An aspartate stands out on one face of the target, a bacterial response regulator, carrying its negative charge in a loop surrounded by methionines, leucines and other nonpolar residues. The binder is a nanobody of 122 residues. Every structure and outcome described here is computed, and none comes from an assay.

Target sequence: MTKRILIAEDDLMSSEMLATFARGKGYEVVAVLDGVELLTMLAEQQFDVIITDLMMATLDGASATEIMRMLEITTPVIALTALSADEIELVKDKFIKVYQKPCDFNALFECVSLLTGEAA

Starting nanobody: QVQLQESGGGSVQPGGSLTLSCAASGYTDDIVLMGWFRQAPGKENEGVAAILTLIPLTTYADSVKGRFTISRDNAKDTVYLRMNSLKPEDTAIYYCASHLKNGSPLPLFDYWGQGTQVTVSS

Folding the sequences together gives this model.
């Protein structure tokens, strides 16, 4: 059963690099550009893990995650962001894990593997 | 900047109905999310219902599911809360709140109305 990742990232190069790495690990990937598209996709499809940037236009990843909780969507959310450590501290409790860019993708996908391997 | 004005509050008997309105003015095209909150005397503010403006997604607190309906008139920048089967525990000041494009996630709702009183008494 192929596990599915939803990526929210408005930088197309960063999004494609992340998606390419995830597909190389055997994951199915859908990529969106902001928090509104993230929520739209979650209303239409099921995903095993979400990876989101925090700084996106229209609706940022932290706000989108808060709305997910209000909608009772429990999909694990990993933040991957250029925010400073101080800024991350303000929002980190909304996420299962926060990684600062530049991120070691091997470490990131080790986390993803644990989350998807624990889902039955 | 956005300004929010609630209306429609009042007194009703248990089992009655009221519809609250929240009219938005100012930079209303920037609104992404609108919600209703309530605060009963001596209690913390709690979320009641919320609606996204760009897609038709809604959410409700468990205590009001099936009794309350949030809706939006996009042409008039107005959000409604239709409250049916009202109970004494629904007595509170009801606030409308919003989140704008490119807003901070802390707090998620940073524009608030002045509130409208709903009283349900037997």
């Amino acid at each position: 059963m192929t596990k599915r990742i939803l990526i929210a990232e408005d930088d197309l190069m960063s999004s494609e690099m992340l998606a390419t790495f995830a597909r190389g690990k055997g994951y199915e990937v859908v990529a969106v550009l902001d928090g509104v598209e993230l929520l739209t996709m979650l209303a239409e499809q099921q995903f095993d893990v979400i990876i989101t940037d925090l700084m996106m236009a229209t609706l940022d990843g932290a706000s989108a995650t808060e709305i997910m909780r209000m909608l009772e969507i429990t999909t694990p959310v990993i933040a991957l962001t250029a925010l400073s450590a101080d800024e991350i501290e303000l929002v980190k409790d909304k996420f299962i894990k926060v990684y600062q860019k530049p991120c070691d993708f091997n470490a990131l996908f080790e986390c993803v593997s644990l989350l998807t391997g624990e889902a039955a | 900047q956005v300004q929010l004005q609630e209306s429609g509050g009042g007194s009703v008997q248990p089992g009655g109905s009221l519809t609250l309105s929240c009219a938005a003015s100012g930079y209303t095209d920037d609104i992404v999310l609108m919600g209703w909150f309530r605060q009963a005397p001596g209690k913390e503010n709690e979320g009641v219902a919320a609606i996204l403006t760009l897609i038709p997604l809604t959410t409700y607190a468990d205590s009001v599911k099936g009794r309350f309906t949030i809706s939006r008139d996009n042409a008039k920048d107005t959000v409604y809360l239709r409250m049916n089967s009202l109970k004494p525990e629904d007595t509170a000041i009801y606030y409308c709140a919003s989140h704008l494009k490119n807003g901070s996630p802390l707090p998620l709702f940073d524009y608030w109305g002045q509130g409208t009183q709903v009283t349900v008494s037997s």

Numbering runs sequentially along each chain, with no antibody scheme applied. Edits always belong to the binder and are made on the parent sequence, the best design so far. The first parent has no reliably predicted position on the target.

As a result of p.Ala50Val, in CDR2, predicted affinity roughly holds. The valine rests against the target's Met70, a natural nonpolar partner, but this brings no clear advantage and the parent sequence stays.

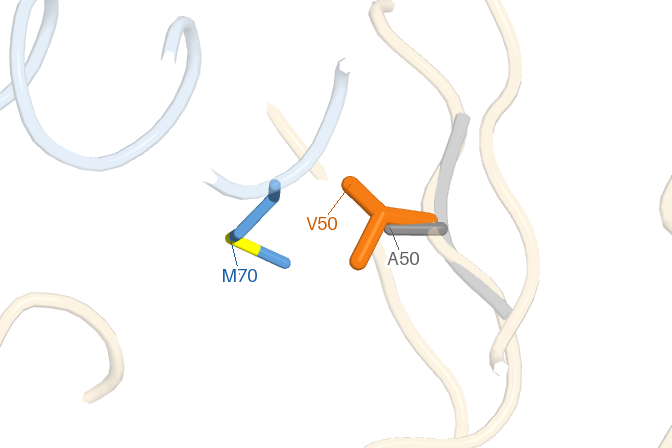
The p.Ala50Val edit beside the target's Met70, with the old side chain gray, the new one orange and target residues blue. These views use one predicted model apiece and draw its polar contacts as dashes; the description keeps to bonds found in a majority of the models.

When it comes to p.Gly103Asp + p.Leu108Thr, predicted binding gets worse. CDR3 gains a charge and loses a hydrophobic side chain, but neither parent nor variant docks convincingly, so contacts cannot explain the decline.

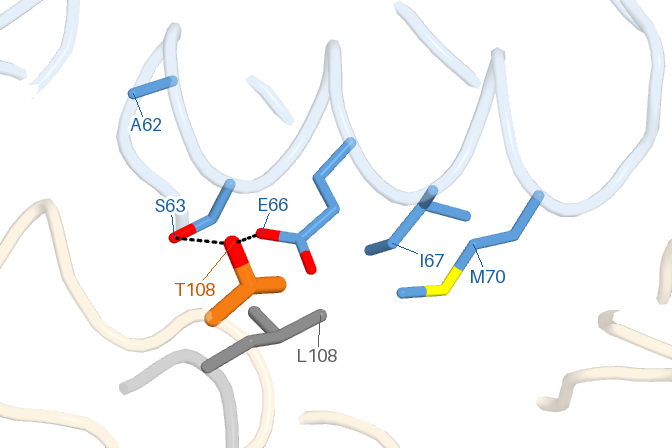
The p.Leu108Thr edit with target Ala62, Ser63, Glu66, Ile67 and Met70.

For the p.Leu57Gln variant, modelled affinity declines. A polar amide replaces a leucine in CDR2, again without a dependable pose. One possible reading is that this position needs a nonpolar side chain.

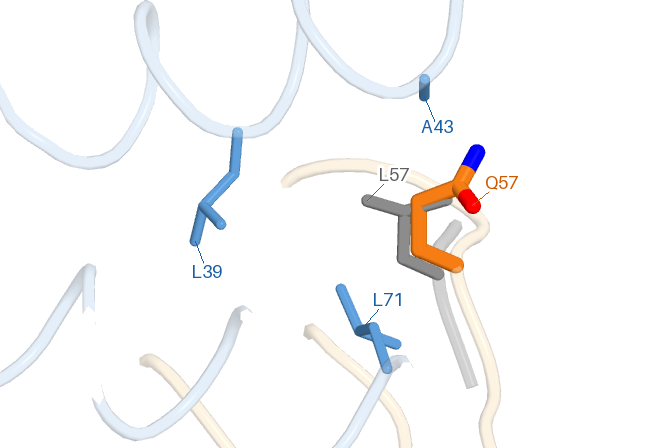
The p.Leu57Gln edit with target Leu39, Ala43 and Leu71.

Predicted binding, given p.Val32Ser, drops. This CDR1 position becomes smaller and more polar, but the docking remains too uncertain to show why that matters.

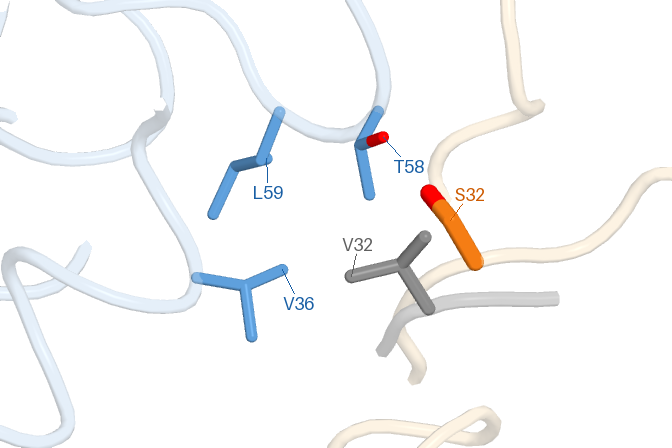
The p.Val32Ser edit with target Val36, Thr58 and Leu59.

As a result of p.Pro107Ser, predicted affinity increases, and the variant becomes the parent sequence. The nanobody now has a pose whose contacts can be read, although its Ser107 makes no lasting contact itself. Removing the proline ring may free CDR3 to present neighbouring residues better.

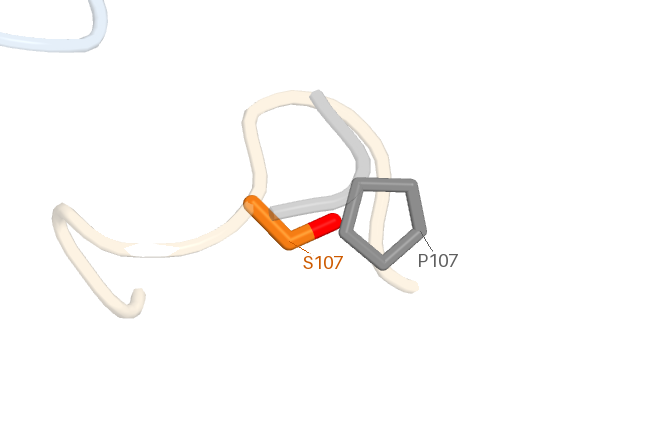
The p.Pro107Ser edit, with no target residue near enough to draw.

With p.Thr59Trp + p.Leu106Phe, computed binding gets better, and both edits are carried forward. In CDR2, Trp59 keeps the threonine's packing and backbone hydrogen bond with target Met70, though not its contact with target Leu71. In CDR3, Phe106 still lies against target Glu87 and Leu90 and now reaches Val91. A salt bridge from binder Lys65 to target Glu72 disappears. Broader aromatic surfaces may outweigh that loss, but the trial cannot divide the credit.

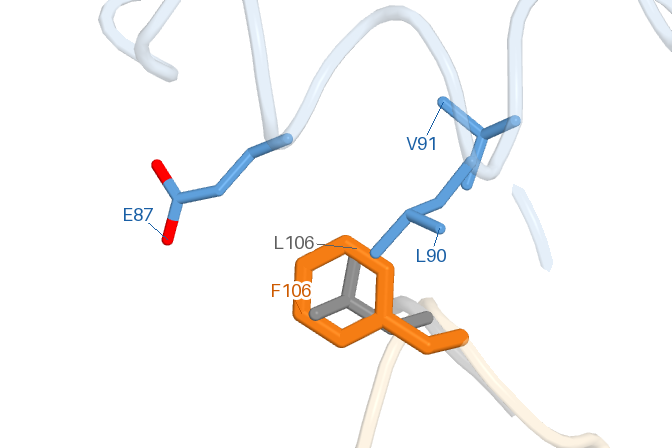
The p.Leu106Phe edit with target Glu87, Leu90 and Val91.

For the p.Val32Met + p.Leu54Val + p.Leu108His variant, predicted affinity declines sharply, and no reliable pose survives. In the parent, Val32 only grazes target Thr58 and Leu59, binder Leu54 rests on target Val36, and Leu108 lies along target Ser63, Glu66 and Ile67. Shortening one leucine and making the other polar could each disturb this packing.

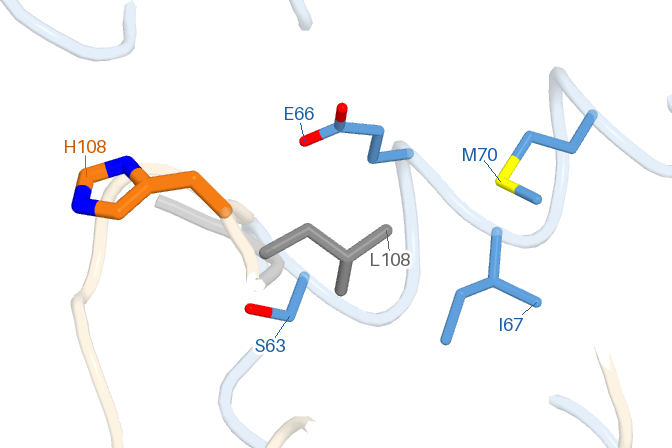
The p.Leu108His edit, with the variant laid onto the earlier design's pose, beside target Ser63, Glu66, Ile67 and Met70.

Modelled binding, given p.Pro105Ala + p.Leu108Tyr, drops steeply, and the docking again becomes uncertain. The parent's Pro105 sits against target Met55 and Asp60, and alanine offers less surface and less rigidity. Tyrosine may be too bulky for the helix face that Leu108 covers. Threonine, histidine and tyrosine at 108 all appear in poorer variants, though always alongside other edits.

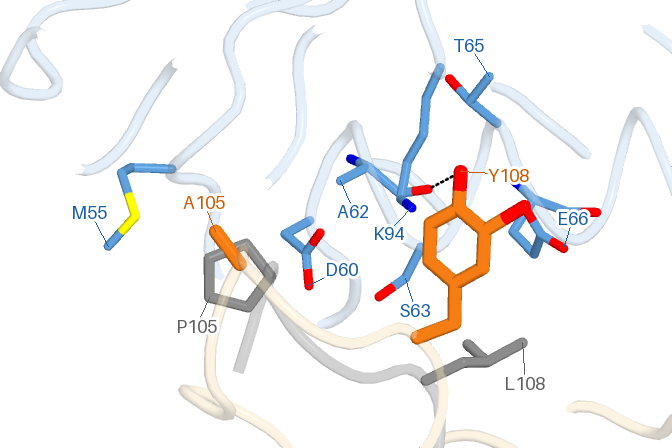
The p.Pro105Ala + p.Leu108Tyr edits with target Met55, Asp60, Ala62, Ser63, Thr65, Glu66 and Lys94.

As a result of p.Ala50Val + p.His99Lys + p.Asn102Gly, predicted affinity increases, giving a new parent sequence. Val50 packs against target Met70, which alanine only brushes. In CDR3, His99 hardly reaches target Leu59, Asp60 and Ser63, whereas Lys99 lies along the leucine, forms a salt bridge with the aspartate and hydrogen-bonds to the serine. Lysine suits such a spot, with a nonpolar stem and a charged tip.

At binder position 102, asparagine hydrogen-bonds to the backbone of target Thr58, while glycine pairs its own backbone with both Ala57 and Thr58. Binder Leu57 also gains contact with target Leu71. The valine alone makes little difference in the starting design, which points toward the CDR3 edits, but the background has since changed and neither is tested alone.

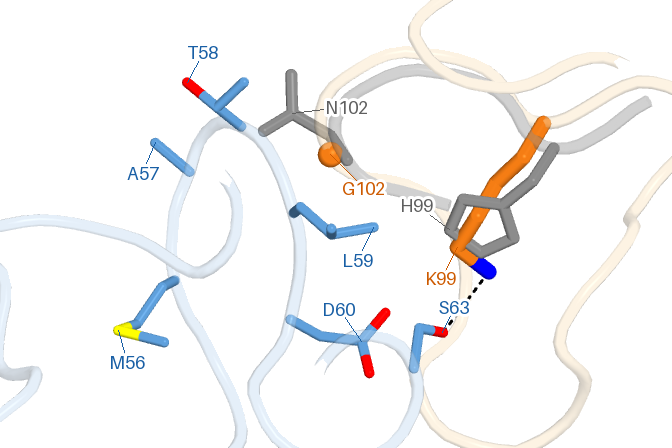
The p.His99Lys + p.Asn102Gly edits with target Met56, Ala57, Thr58, Leu59, Asp60 and Ser63.

When it comes to p.Leu33Gly + p.Leu54Pro + p.Gly102Leu, predicted binding gets much worse. Binder position 33, in CDR1, loses its hold on target Ile67, and position 54 loses target Val36. Leu102 packs on target Ala57 and keeps that backbone bond, but not the one to Thr58. The added packing does not appear to repay losses across all three loops.

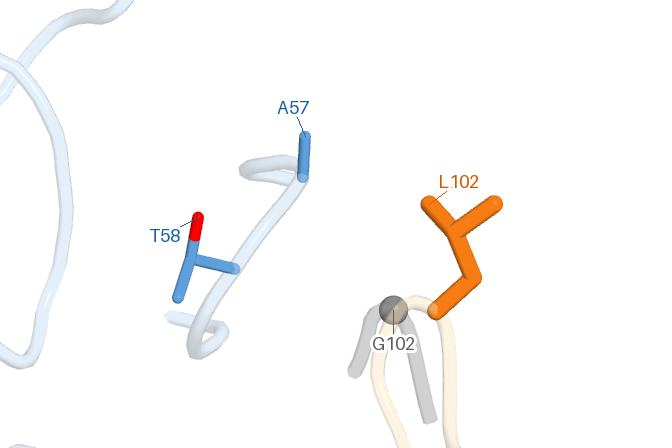
The p.Gly102Leu edit with target Ala57 and Thr58.

For the p.Gly102Thr variant, computed affinity declines. The backbone bonds to target Ala57 and Thr58 give way, and the threonine makes no steady contact. This single edit suggests that close backbone pairing matters, and that a branched side chain hinders the approach or the conformation it requires.

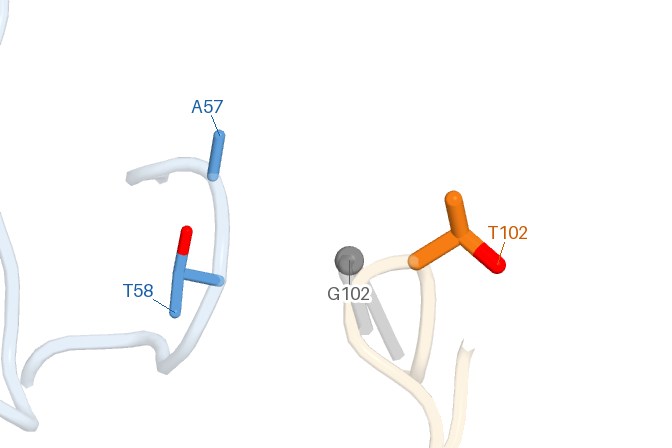
The p.Gly102Thr edit with target Ala57 and Thr58.

Predicted binding, given p.Ile55Ser + p.Ser104Arg, drops a long way, and the pose shifts. Binder position 55 loses its packing on target Val36. Arg104 merely skims target Ser63, where serine skims both Ser63 and Asp60, so the new charge finds no partner. Binder Phe106 gains contacts with target Met55 and Asp60, and binder Asp62 escapes the like charge of target Glu72. However, Lys99 loses its salt bridge and hydrogen bond, which, together with the lost CDR2 packing, may outweigh those gains.

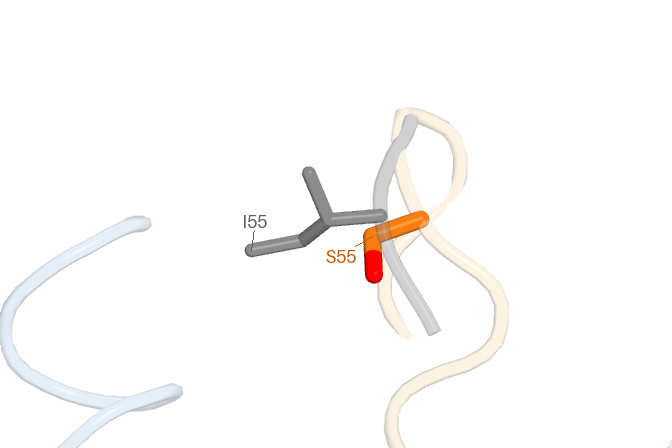
The p.Ile55Ser edit, with the old binder laid onto the new pose and no target residue near enough to draw.

As a result of p.Leu57Lys, modelled affinity decreases greatly. The leucine nestles against target Leu39 and Leu71, whereas lysine leaves both and just grazes target Ala43. Together with the earlier glutamine, this suggests that the hydrophobic patch between these helices is a poor home for polar groups.

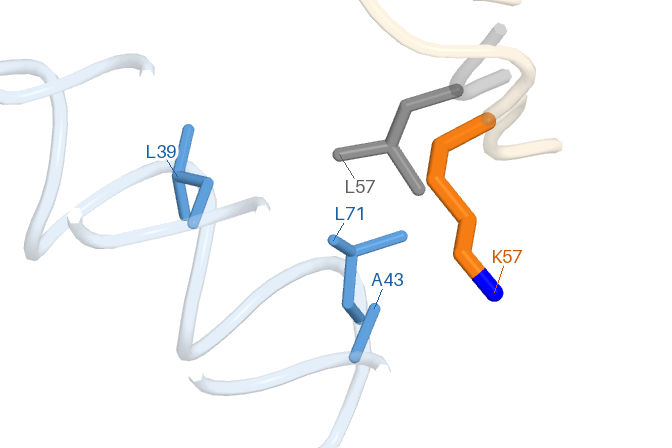
The p.Leu57Lys edit with target Leu39, Ala43 and Leu71.

With p.Val32Met + p.Leu54Lys + p.Lys99Met, predicted binding gets far worse. Met32 gains packing on target Thr58, but Lys54 scarcely meets target Val36. Met99 lies against target Leu59 and Ser63 yet supplies neither the salt bridge to Asp60 nor the hydrogen bond. Binder Gly102 also loses its bond to target Ala57. The likely lesson is that a charge is placed where the target is nonpolar and removed where it has a partner.

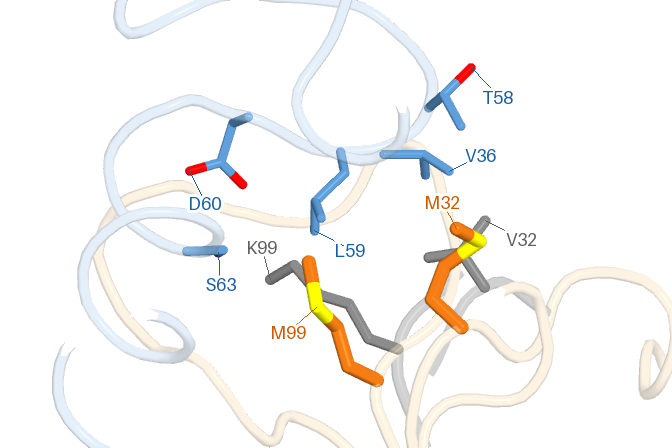
The p.Val32Met + p.Lys99Met edits with target Val36, Thr58, Leu59, Asp60 and Ser63.

For the p.Val32Trp + p.Thr58Val variant, computed affinity declines heavily. Unlike the smaller valine, Trp32 packs on target Val36, Leu59 and Ile67 and hydrogen-bonds to the backbone of target Thr58. Binder position 58, in CDR2, only brushes target Leu71 either way. Meanwhile binder Leu57 loses target Leu71, and Lys99 loses target Leu59. The large ring may win its contacts by displacing established ones.

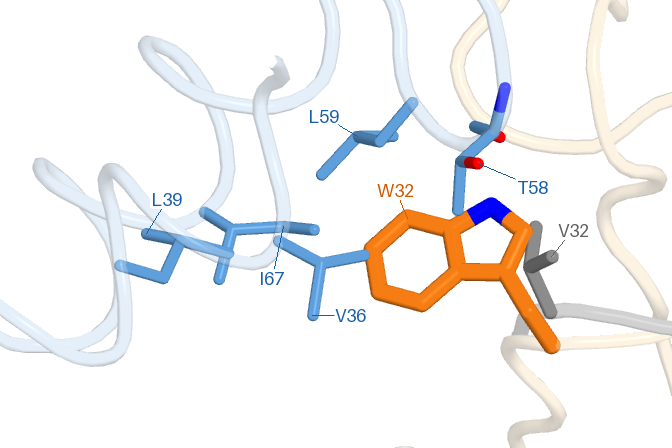
The p.Val32Trp edit with target Val36, Leu39, Thr58, Leu59 and Ile67.

Modelled binding, given p.Ile55Gln + p.Thr58Leu + p.Gly103Arg, drops markedly. Binder position 55 trades target Val36 for Thr40, and binder Leu57 again loses target Leu71. Leu58 and Arg103 remain as marginal as their predecessors, near target Leu71 and Asp60 respectively. Weaker hydrophobic packing by CDR2 is a plausible cause, and the arginine adds no salt bridge in return.

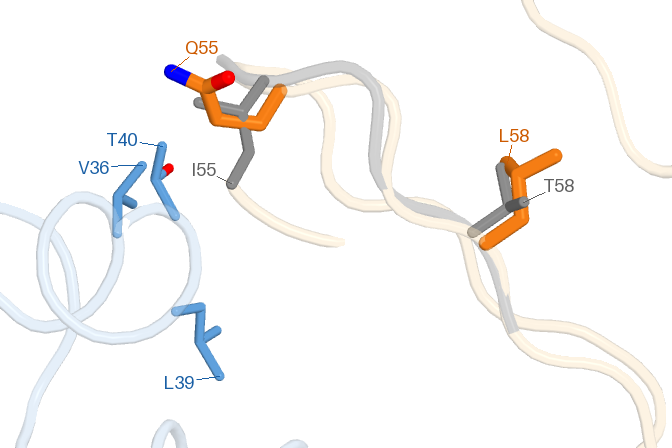
The p.Ile55Gln + p.Thr58Leu edits with target Val36, Leu39 and Thr40.

As a result of p.Thr58Met + p.Gly102Phe + p.Pro105His, predicted affinity decreases sharply. Met58 still hardly meets target Leu71, and His105 retains the proline's contacts with target Met55 and Asp60. Phe102 rests on target Ala57 but forfeits the backbone pairing with Ala57 and Thr58, while binder Phe106 loses target Leu83. The lost pairing echoes the threonine trial, although the other edits may contribute.

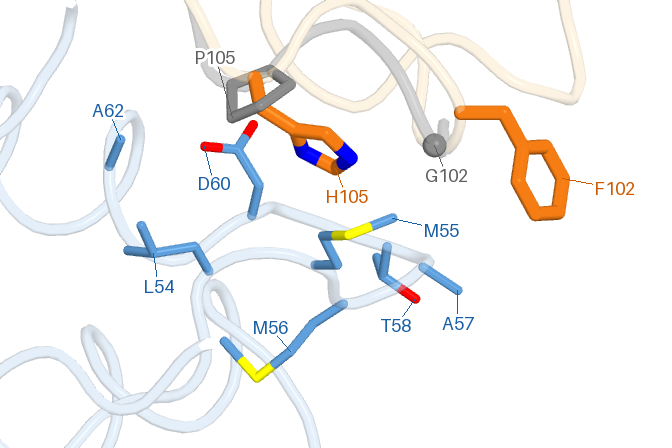
The p.Gly102Phe + p.Pro105His edits with target Leu54, Met55, Met56, Ala57, Thr58, Asp60 and Ala62.

The best design overall carries p.Ala50Val + p.Thr59Trp + p.His99Lys + p.Asn102Gly + p.Leu106Phe + p.Pro107Ser. It is predicted to bind far better than the starting nanobody, through a confidently modelled interface.

Final nanobody: QVQLQESGGGSVQPGGSLTLSCAASGYTDDIVLMGWFRQAPGKENEGVAVILTLIPLTWYADSVKGRFTISRDNAKDTVYLRMNSLKPEDTAIYYCASKLKGGSPFSLFDYWGQGTQVTVSS

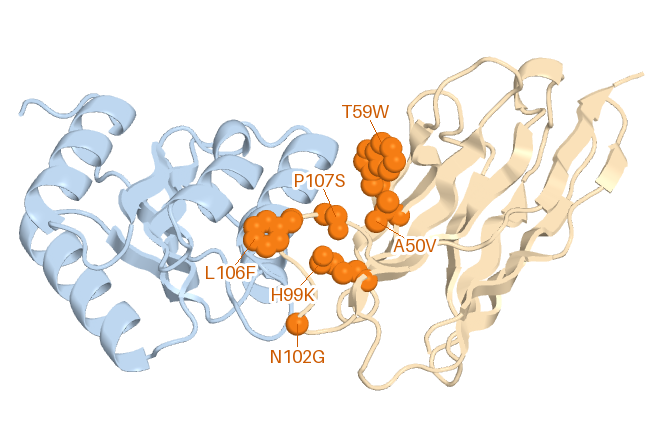
The whole final complex, with the target pale blue, the binder pale orange and side chains that differ from the start as orange spheres.

Against this target, the predictions favor nonpolar cover for the helices. Binder Leu54 and Ile55 meet target Val36, Leu57 meets Leu39 and Leu71, and Leu33, Leu52 and Leu108 gather around Ile67. Binder Val50 and Trp59 cover target Met70, with the tryptophan also reaching Leu71, and the aromatic Phe106 spans target Leu83, Glu87, Leu90 and Val91.

Along the target's aspartate loop, they favor a lysine at binder position 99 to pair with Asp60, and a glycine at 102 to lie against the backbone of Ala57 and Thr58. Binder Lys101 and Pro105 pack alongside, and serine is preferred to proline at 107. The predictions disfavor polar groups at binder position 57 and branched or bulky side chains at 102. With less certainty, since those edits come in combinations, they also disfavor bulk at 32 and replacement of the aliphatic residues at 33, 54, 55 and 108.